# A minibinder interface with phosphoenolpyruvate guanylyltransferase

The target is phosphoenolpyruvate guanylyltransferase from Actinomycetota.

Target sequence: MTRGQSAGPVCWAVVIPVKDAARGKSRLRGALADDRRAALVRAMALDTIEAARAGDSVAVVIVVSGDVEVTKALAGHDRVRVRPEPVPGPDADPLGTAVDCGLSYARQEMPGTGSAVLLGDLPMLRTAELESALVAAARHPRAFVADAEGTGTTLLTARAGVRPVPAFGPGSAAAHERAGHVRLAVPPASGLRRDVDLPADLVALRGAAIGPRTAALLG

Starting minibinder: SELQRQIARARMDLRLARDTVEDTRDLVRRFPGDAKLEAGLRRAKAYLRRVERRLARLEREAAQ

Modelled complex:
Amino acid sequence: MTRGQSAGPVCWAVVIPVKDAARGKSRLRGALADDRRAALVRAMALDTIEAARAGDSVAVVIVVSGDVEVTKALAGHDRVRVRPEPVPGPDADPLGTAVDCGLSYARQEMPGTGSAVLLGDLPMLRTAELESALVAAARHPRAFVADAEGTGTTLLTARAGVRPVPAFGPGSAAAHERAGHVRLAVPPASGLRRDVDLPADLVALRGAAIGPRTAALLG
Amino acid sequence: SELQRQIARARMDLRLARDTVEDTRDLVRRFPGDAKLEAGLRRAKAYLRRVERRLARLEREAAQ
């Protein structure tokens, strides 16, 4: 919001699905021992959550997780709510079910805010990058940010009073665009686009500016 | 107005702060003796008090 403008500030409820760390990032199993992989998954999630929570336009971060250690780490912190991981229906995928759960909670508890879904594996995410993307997103009823490869989605948004149409998974960038989400122009080098899923992504973190919890593990 | 926006934000924060206290109390009950959760409950209560004070100030200002 510019000074002297009459438009009210946009506030966002940011949904972050976080898989149980023992089950998360299975594609890293060959690169890390199970206990270190779980610790890394939690660290990346907590760094992503903190980067989002620190945003001035972010009214609340809604974390959907069954991970007890993530829940304990977030206990008592302002503007963070943890919702239990839902059990998916027989034909539903777990990520989509968690996203829908978080969005339903946001609609119920935060009816005057925009809604966003942000992936929880962005250890390079800076608060300013998210805030800038949310400013751009506010100009559209629905928007999204693709991952660095351009085929996945790291952020999905809908303005207040608008429902997003989530379709996370392989090829989600095209699916979100077909559903009417405008692709936001965010540089591929932005931490908002750089999720960590494969062993090569771990190598790319060395020497990068990353969140403190993730940095402590990569040493 | 800016004041009305600040009041709306503070009311939202108040609801969330109250919920955070209750959620943290539930965790303390589920995991008795956990020092991190006890500290979390103290933190949640302190934040709730700060939000209550902020909203009271804003509402007084709006009444003038």
């Amino acid at each position: 919001m510019t000074r002297g403008q009459s438009a009210g500030p946009v506030c966002w409820a940011v949904v972050i699905p976080v898989k149980d760390a023992a089950r998360g990032k299975s594609r890293l199993r060959g690169a890390l021992a199970d206990d270190r992989r779980a610790a890394l998954v939690r660290a990346m999630a907590l760094d992503t959550i903190e980067a989002a929570r620190a945003g001035d336009s972010v009214a609340v971060v809604i974390v959907v997780s069954g991970d007890v250690e993530v829940t304990k780490a977030l206990a008592g912190h302002d503007r963070v709510r943890v919702r239990p991981e839902p059990v998916p229906g027989p034909d539903a995928d777990p990520l989509g079910t968690a996203v829908d759960c978080g969005l339903s909670y946001a609609r119920q508890e935060m009816p005057g805010t925009g809604s966003a879904v942000l992936l929880g594996d962005l250890p390079m995410l800076r608060t300013a990058e998210l805030e800038s993307a949310l400013v751009a997103a506010a100009r559209h009823p629905r928007a999204f940010v693709a991952d660095a490869e351009g085929t996945g989605t790291t952020l999905l948004t809908a303005r207040a009073g608008v429902r997003p149409v989530p379709a996370f998974g392989p090829g989600s960038a095209a699916a979100h665009e077909r559903a009417g989400h405008v692709r936001l122009a965010v540089p591929p080098a932005s931490g908002l686009r750089r999720d960590v899923d494969l062993p090569a992504d771990l190598v790319a973190l060395r020497g990068a500016a990353i969140g403190p919890r993730t940095a402590a593990l990569l040493g | 107005s800016e004041l009305q926006r600040q009041i709306a934000r503070a009311r939202m924060d108040l609801r969330l702060a109250r919920d955070t206290v209750e959620d943290t109390r539930d965790l303390v009950r589920r995991f008795p003796g956990d020092a991190k959760l006890e500290a979390g409950l103290r933190r949640a209560k302190a934040y709730l008090r700060r939000v209550e004070r902020r909203l009271a100030r804003l509402e007084r200002e709006a009444a003038q």

Every structure and binding effect described here is a computational prediction rather than a measurement.

## The middle of the two helices

The first variant changes the binder by D23E and G40A, and its predicted binding to the target is far lower. In the starting design, Asp23 on helix 1 forms a salt bridge with the target's Arg81, while Gly40 on helix 2 grazes the target's Ala75 and Gly76. Glutamate keeps the charge but reaches farther, and alanine adds a methyl group. The variant cannot be placed reliably on the target, so contacts cannot show which change matters. The starting design remains the parent, the best design so far and the base for the next swaps.

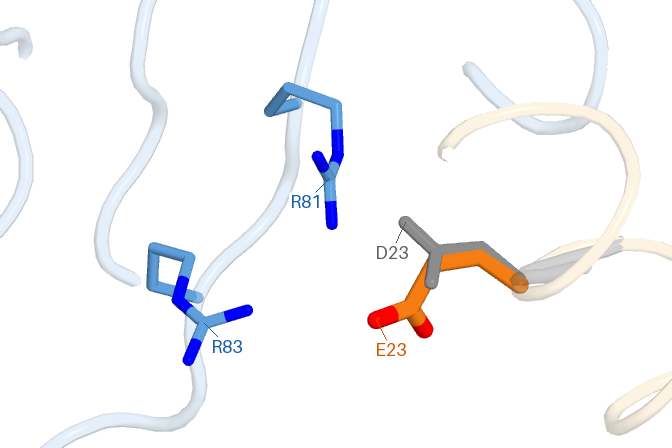
D23E, with the variant laid onto the parent's pose, showing the old side chain in gray, the new in orange and target Arg81 and Arg83 in blue. Each close-up shows one of several predicted models, with close polar atoms joined by dashes; a bond that most other predictions lack is treated as absent in the text.

E2L with T24L appears to impair predicted binding. Binder position 2 makes no lasting contact in either form. Thr24 hydrogen-bonds to the backbone of target Gly76, whereas leucine, lacking a hydroxyl, rests against target Ala75. Other contacts shift too: the target's Arg81 loses its salt bridge with binder Asp19 and gains a hydrogen bond with binder Thr20. The new contacts may not repay the polar ones lost, and the parent is kept.

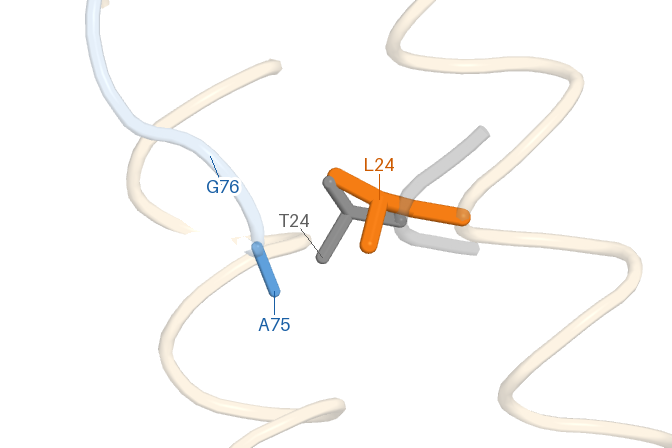
T24L beside the target's Ala75 and Gly76.

Here is the prediction for L16V with Y47R: binding is up. The smaller Val16 keeps leucine's contacts with the target's Val60 and Met110 and also meets its Arg79. Arg47 lies against target Asp78, as tyrosine did, and adds a salt bridge to it despite the like charge of Arg79 nearby. Elsewhere, binder Met12 gains target Cys11, while binder Arg43 and Ala44 let go of target His77 and Gly76. Either a closer hydrophobic fit or the new charge pair could account for the gain. Both swaps pass into the new parent.

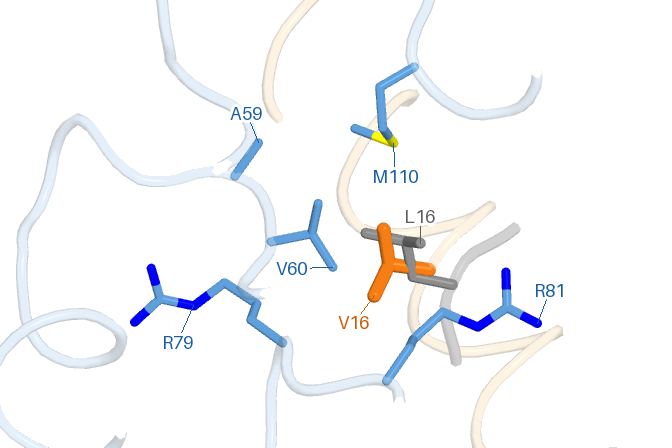
L16V among the target's Ala59, Val60, Arg79, Arg81 and Met110.

## Along helix 1 to the connecting loop

For predicted binding, R5V with L27N is strongly detrimental. Binder Arg5 has no stable partner in this parent, and valine picks up a contact with target Pro9. Leu27 covers the target's Thr71 and Ala75, but asparagine only brushes Thr71. A polar amide is a poor match for those methyl-bearing side chains, so lost hydrophobic packing is the likelier cause. Neither swap is retained.

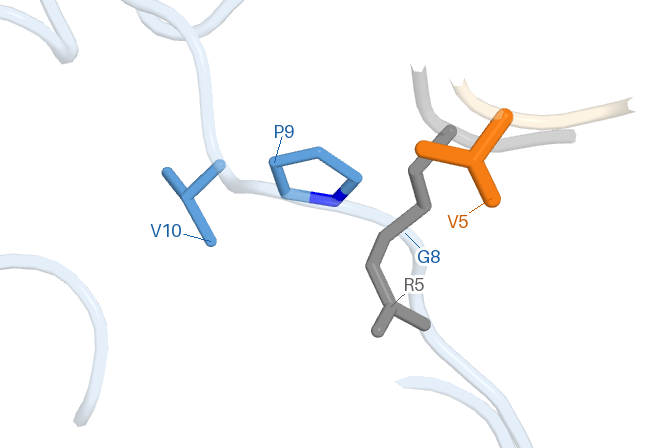
R5V near the target's Gly8, Pro9 and Val10.

For R9W with F31Y, computed binding is lower. Binder Arg9 donates a hydrogen bond to the backbone of target Asp56, though it sits near the target's positive Arg79. Tryptophan gives up that bond and spreads over the target's Cys11, Ser57 and Ala59. In the binder's loop, Tyr31 leans on target Lys72 just as phenylalanine does. The backbone bond may be worth more than the added packing, although a cost from the tyrosine hydroxyl cannot be excluded. The parent stands.

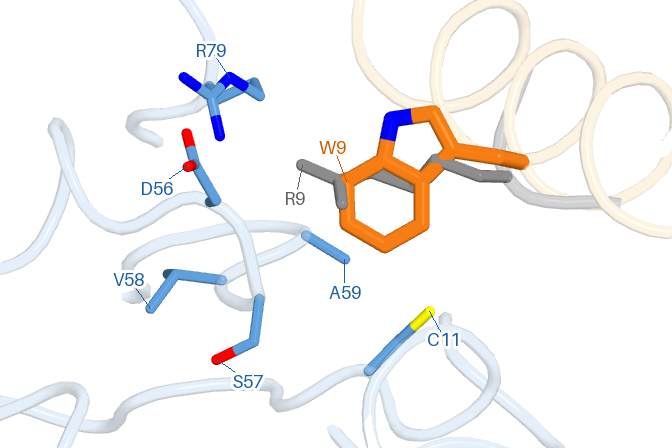
R9W with the target's Cys11, Asp56, Ser57, Val58, Ala59 and Arg79.

V16Y with F31E appears to impair predicted binding severely. In the parent, Val16 fits against the target's Val60, Arg79 and Met110, where a tyrosine ring may be too large. Glutamate at binder position 31 could in principle pair with target Lys72, but it removes the aromatic face that rests on that lysine. With no dependable bound arrangement for the variant, both explanations remain conjecture. The swaps are dropped.

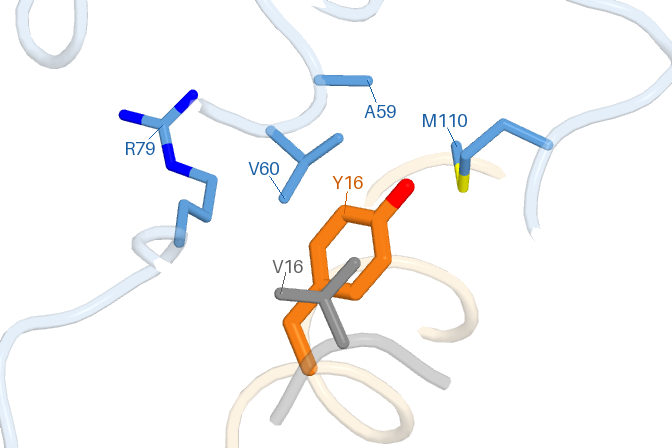
V16Y among the target's Ala59, Val60, Arg79 and Met110.

## Around the target's Ala75 and Asp78

The prediction for D19G with G40A is that binding is up. Binder Asp19 forms a salt bridge with target Arg81, which glycine hardly reaches. Binder Asp23, already paired with that arginine, now packs against it as well. On helix 2, Ala40 turns a glancing contact into packing on target Ala75, and Arg47 gains a hydrogen bond to the backbone of target Gly76.

The added methyl plausibly fills a small gap, and Arg81 may be adequately served by Asp23, but neither swap is tested alone. Both enter the new parent. Because Ala40 is accommodated here, D23E becomes the likelier source of the first variant's loss.

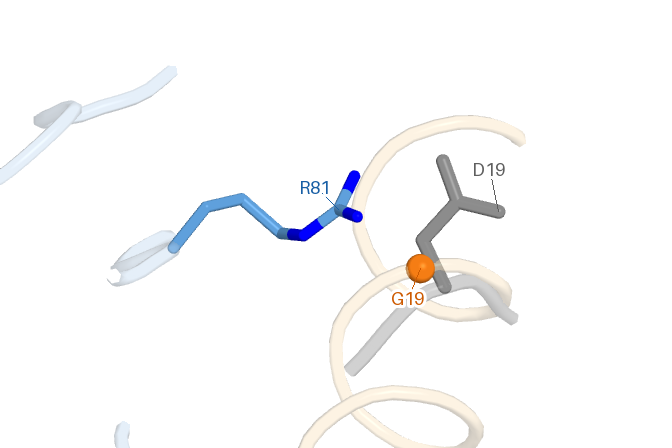
D19G opposite the target's Arg81.

For modelled binding, R9P with A40L is highly detrimental. The parent's Arg9 touches target Cys11 and bonds to the backbone of target Asp56. Proline cannot supply that bond and tends to disrupt a helix. Leucine at binder position 40 may also overfill the space that alanine occupies against target Ala75. No trustworthy complex emerges to distinguish these possibilities, and the parent is unchanged.

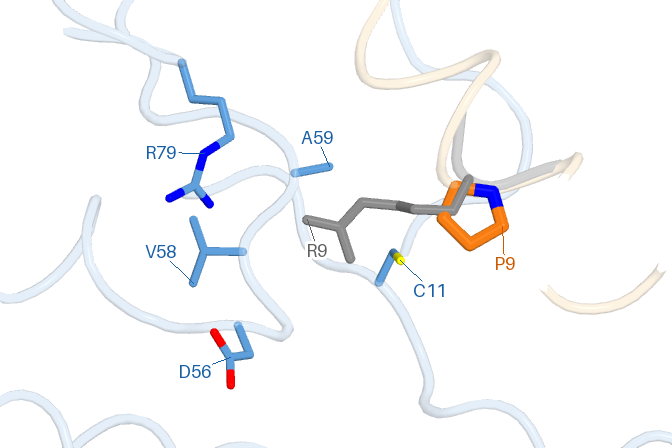
R9P, with the variant laid onto the parent's pose, near the target's Cys11, Asp56, Val58, Ala59 and Arg79.

For D34P with R47K, expected binding is much lower. Proline in the binder's loop abolishes the salt bridge from Asp34 to target Lys72. Lys47 preserves the charge pair with target Asp78 but loses arginine's bond to the backbone of target Gly76. A new hydrogen bond from binder Asp23 to the backbone of target Val82 evidently does not compensate. The missing loop charge, or a loop reshaped by proline, is a plausible cause, though the lysine may contribute. Both swaps are set aside.

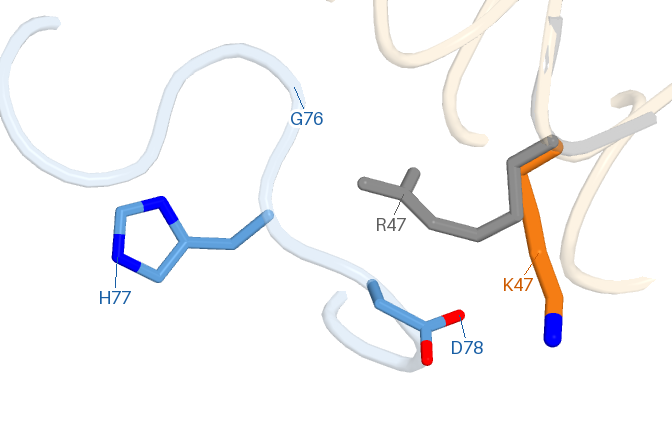
R47K beside the target's Gly76, His77 and Asp78.

## Helix 1 from the target's Met110 to its Gly76

S1G with M12L appears to have little effect on predicted binding. The binder's first residue has no persistent contact before or after. Leu12 reaches the same target residues as methionine, namely Cys11, Met110 and Thr113, which suggests that this patch accepts another hydrophobic side chain of similar size. The parent keeps Ser1 and Met12.

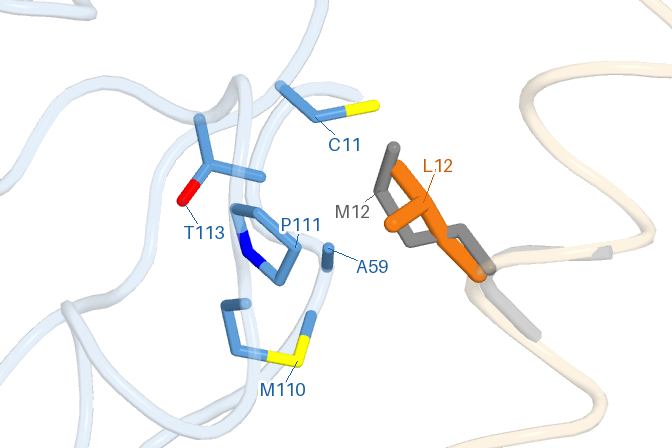
M12L among the target's Cys11, Ala59, Met110, Pro111 and Thr113.

Here is the computed call for R15K with T20S: binding is about flat. Lys15 retains arginine's hydrogen bond to the backbone of target Glu109 and adds packing against that residue. Ser20, lacking threonine's methyl, loosens its contact with target Gly76 and only skims the target's His77 and Arg81. The effects may each be small, or they may cancel. Neither swap is carried forward.

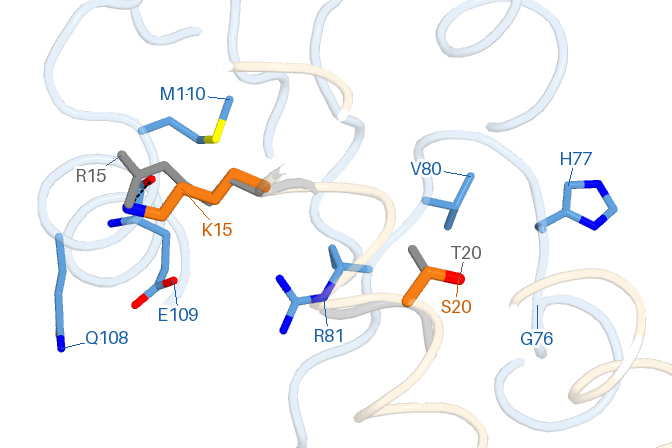
R15K and T20S with the target's Gly76, His77, Val80, Arg81, Gln108, Glu109 and Met110.

For predicted binding, V16L with R47Q is detrimental. Restoring leucine at binder position 16 keeps the target's Val60 and Met110 in contact but gives up its Arg79. Gln47 offers target Asp78 a neutral hydrogen bond in place of a salt bridge, and it no longer bonds to target Gly76. Packing also lapses between binder Arg9 and target Cys11, and between binder Asp23 and target Arg81. The result agrees with the earlier gain from Val16 and Arg47, again without separating them, and both stay in the parent.

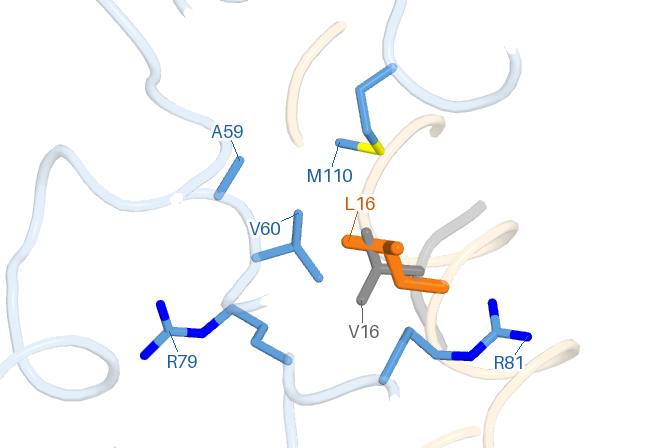
V16L among the target's Ala59, Val60, Arg79, Arg81 and Met110.

For T20D with F31Y, modelled binding is lower. The swapped residues' own contacts do not explain this, since Asp20 still lies on target Gly76 and Tyr31 on target Lys72. Farther off, binder Arg15 loses its bond to target Glu109, and binder Asp23 its packing on target Arg81. A carboxylate held against Gly76, a helical turn from Asp23, may be costly to accommodate. F31Y has also appeared in another losing variant, so the cause is unresolved. The parent is retained.

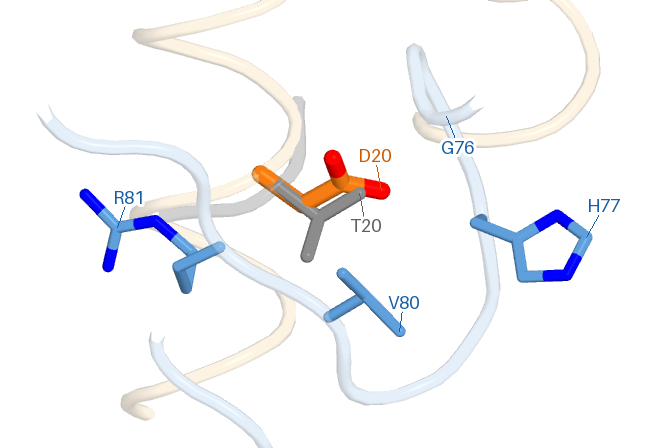
T20D near the target's Gly76, His77, Val80 and Arg81.

Q4R with R15K appears to leave predicted binding essentially unchanged. Binder position 4 finds no steady partner with either side chain. Lys15 again touches target Glu109 and bonds to its backbone, supporting the inference that either long, positive donor serves here. The parent stays as it is.

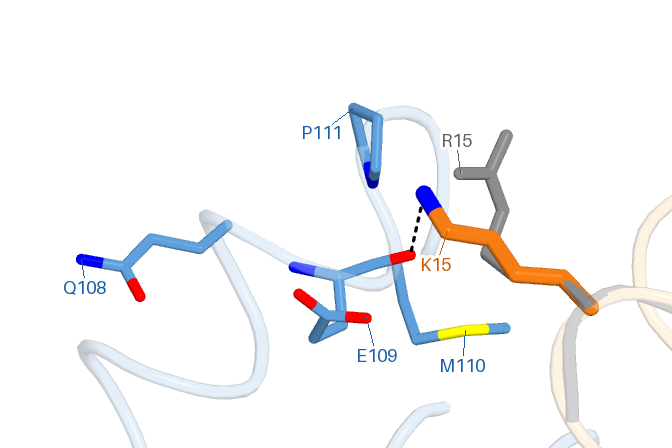
R15K beside the target's Gln108, Glu109, Met110 and Pro111.

## The flanks of the interface

The computed call for L27R with R47N is that binding is sharply down. Arg27 puts a charge where leucine packs against the target's Thr71 and Ala75, and it makes only faint contact with them and with target Val82. The short Asn47 scarcely reaches target Asp78, losing both the salt bridge and the bond to target Gly76. Binder Asp23 and Phe31 also lose their packing on the target's Arg81 and Lys72. As with L27N, a polar residue seems ill suited to position 27, though both swaps remove contacts. Neither is kept.

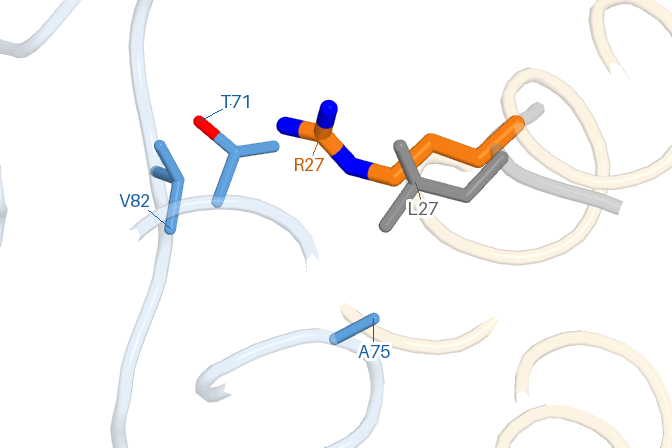
L27R facing the target's Thr71, Ala75 and Val82.

For expected binding, R9Q with T20D is strongly detrimental. Gln9, shorter than arginine, loses the hydrogen bond to the backbone of target Asp56 and only grazes target Cys11. Asp20 again stays against target Gly76. Every replacement of binder Arg9 has accompanied a decline, which suggests that its reach and hydrogen bonding matter, but the aspartate may share responsibility. The parent holds.

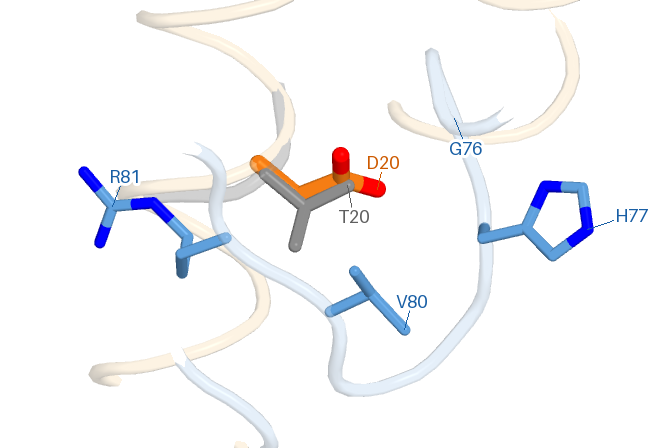
T20D with the target's Gly76, His77, Val80 and Arg81.

For M12I with R47Y, predicted binding is roughly steady. The β-branched Ile12 keeps target Thr113 but loses the target's Cys11 and Met110. Tyr47 rests on target Asp78 without arginine's salt bridge or its bond to target Gly76. Meanwhile, binder Arg50, a turn farther along helix 2, forms its own salt bridge with Asp78. This substitute may cushion the losses, implying that Asp78 can take its positive partner from more than one position. The swaps are not adopted.

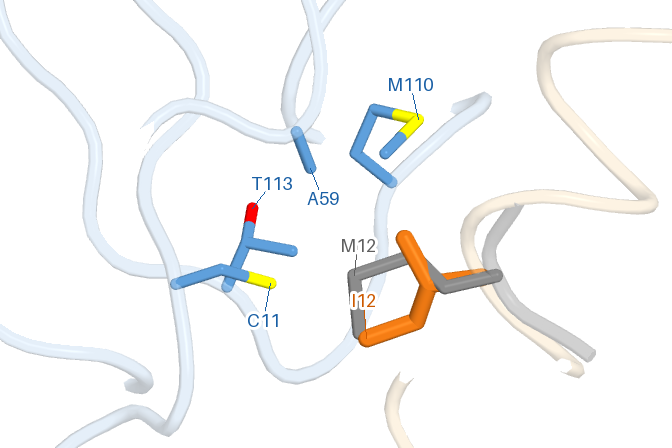
M12I among the target's Cys11, Ala59, Met110 and Thr113.

## The interface as a whole

The best design overall carries L16V, D19G, G40A and Y47R. Its interface is modelled with confidence, and its predicted binding is far better than that of the starting design.

Final minibinder: SELQRQIARARMDLRVARGTVEDTRDLVRRFPGDAKLEAALRRAKARLRRVERRLARLEREAAQ

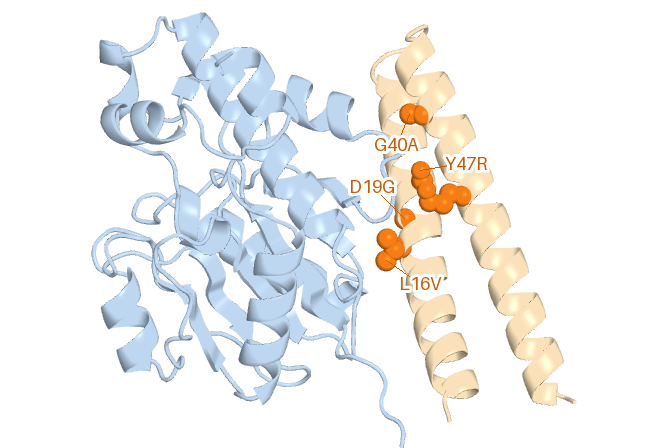
The final complex, with the target in pale blue, the binder in pale orange and side chains that differ from the start as orange spheres.

The predictions favor a binder with hydrophobic side chains of well-matched size. These are methionine or leucine at position 12 against the target's Cys11, Met110 and Thr113, a compact valine at 16 against its Val60, Arg79 and Met110, and leucine at 27 over its Thr71 and Ala75. Binder Ala40 also meets Ala75, and binder Phe31 rests on target Lys72.

Around this packing, the favored binder answers the target's charges, with Asp23 for target Arg81, Asp34 for target Lys72 and an arginine on helix 2 for target Asp78. Binder Arg9, arginine or lysine at 15, and Thr24 donate hydrogen bonds to the target backbone at Asp56, Glu109 and Gly76, respectively. Binder position 19 can do without its acid, and position 20 suits a small, neutral hydroxyl side chain.

Because the swaps come in pairs, the cautions for individual binder positions are inferences. The predictions disfavor bulky residues at 16 or 40, polar ones at 27, aspartate at 20, a longer acid at 23, leucine at 24, proline at 34, and the tested replacements for Arg9 and Phe31.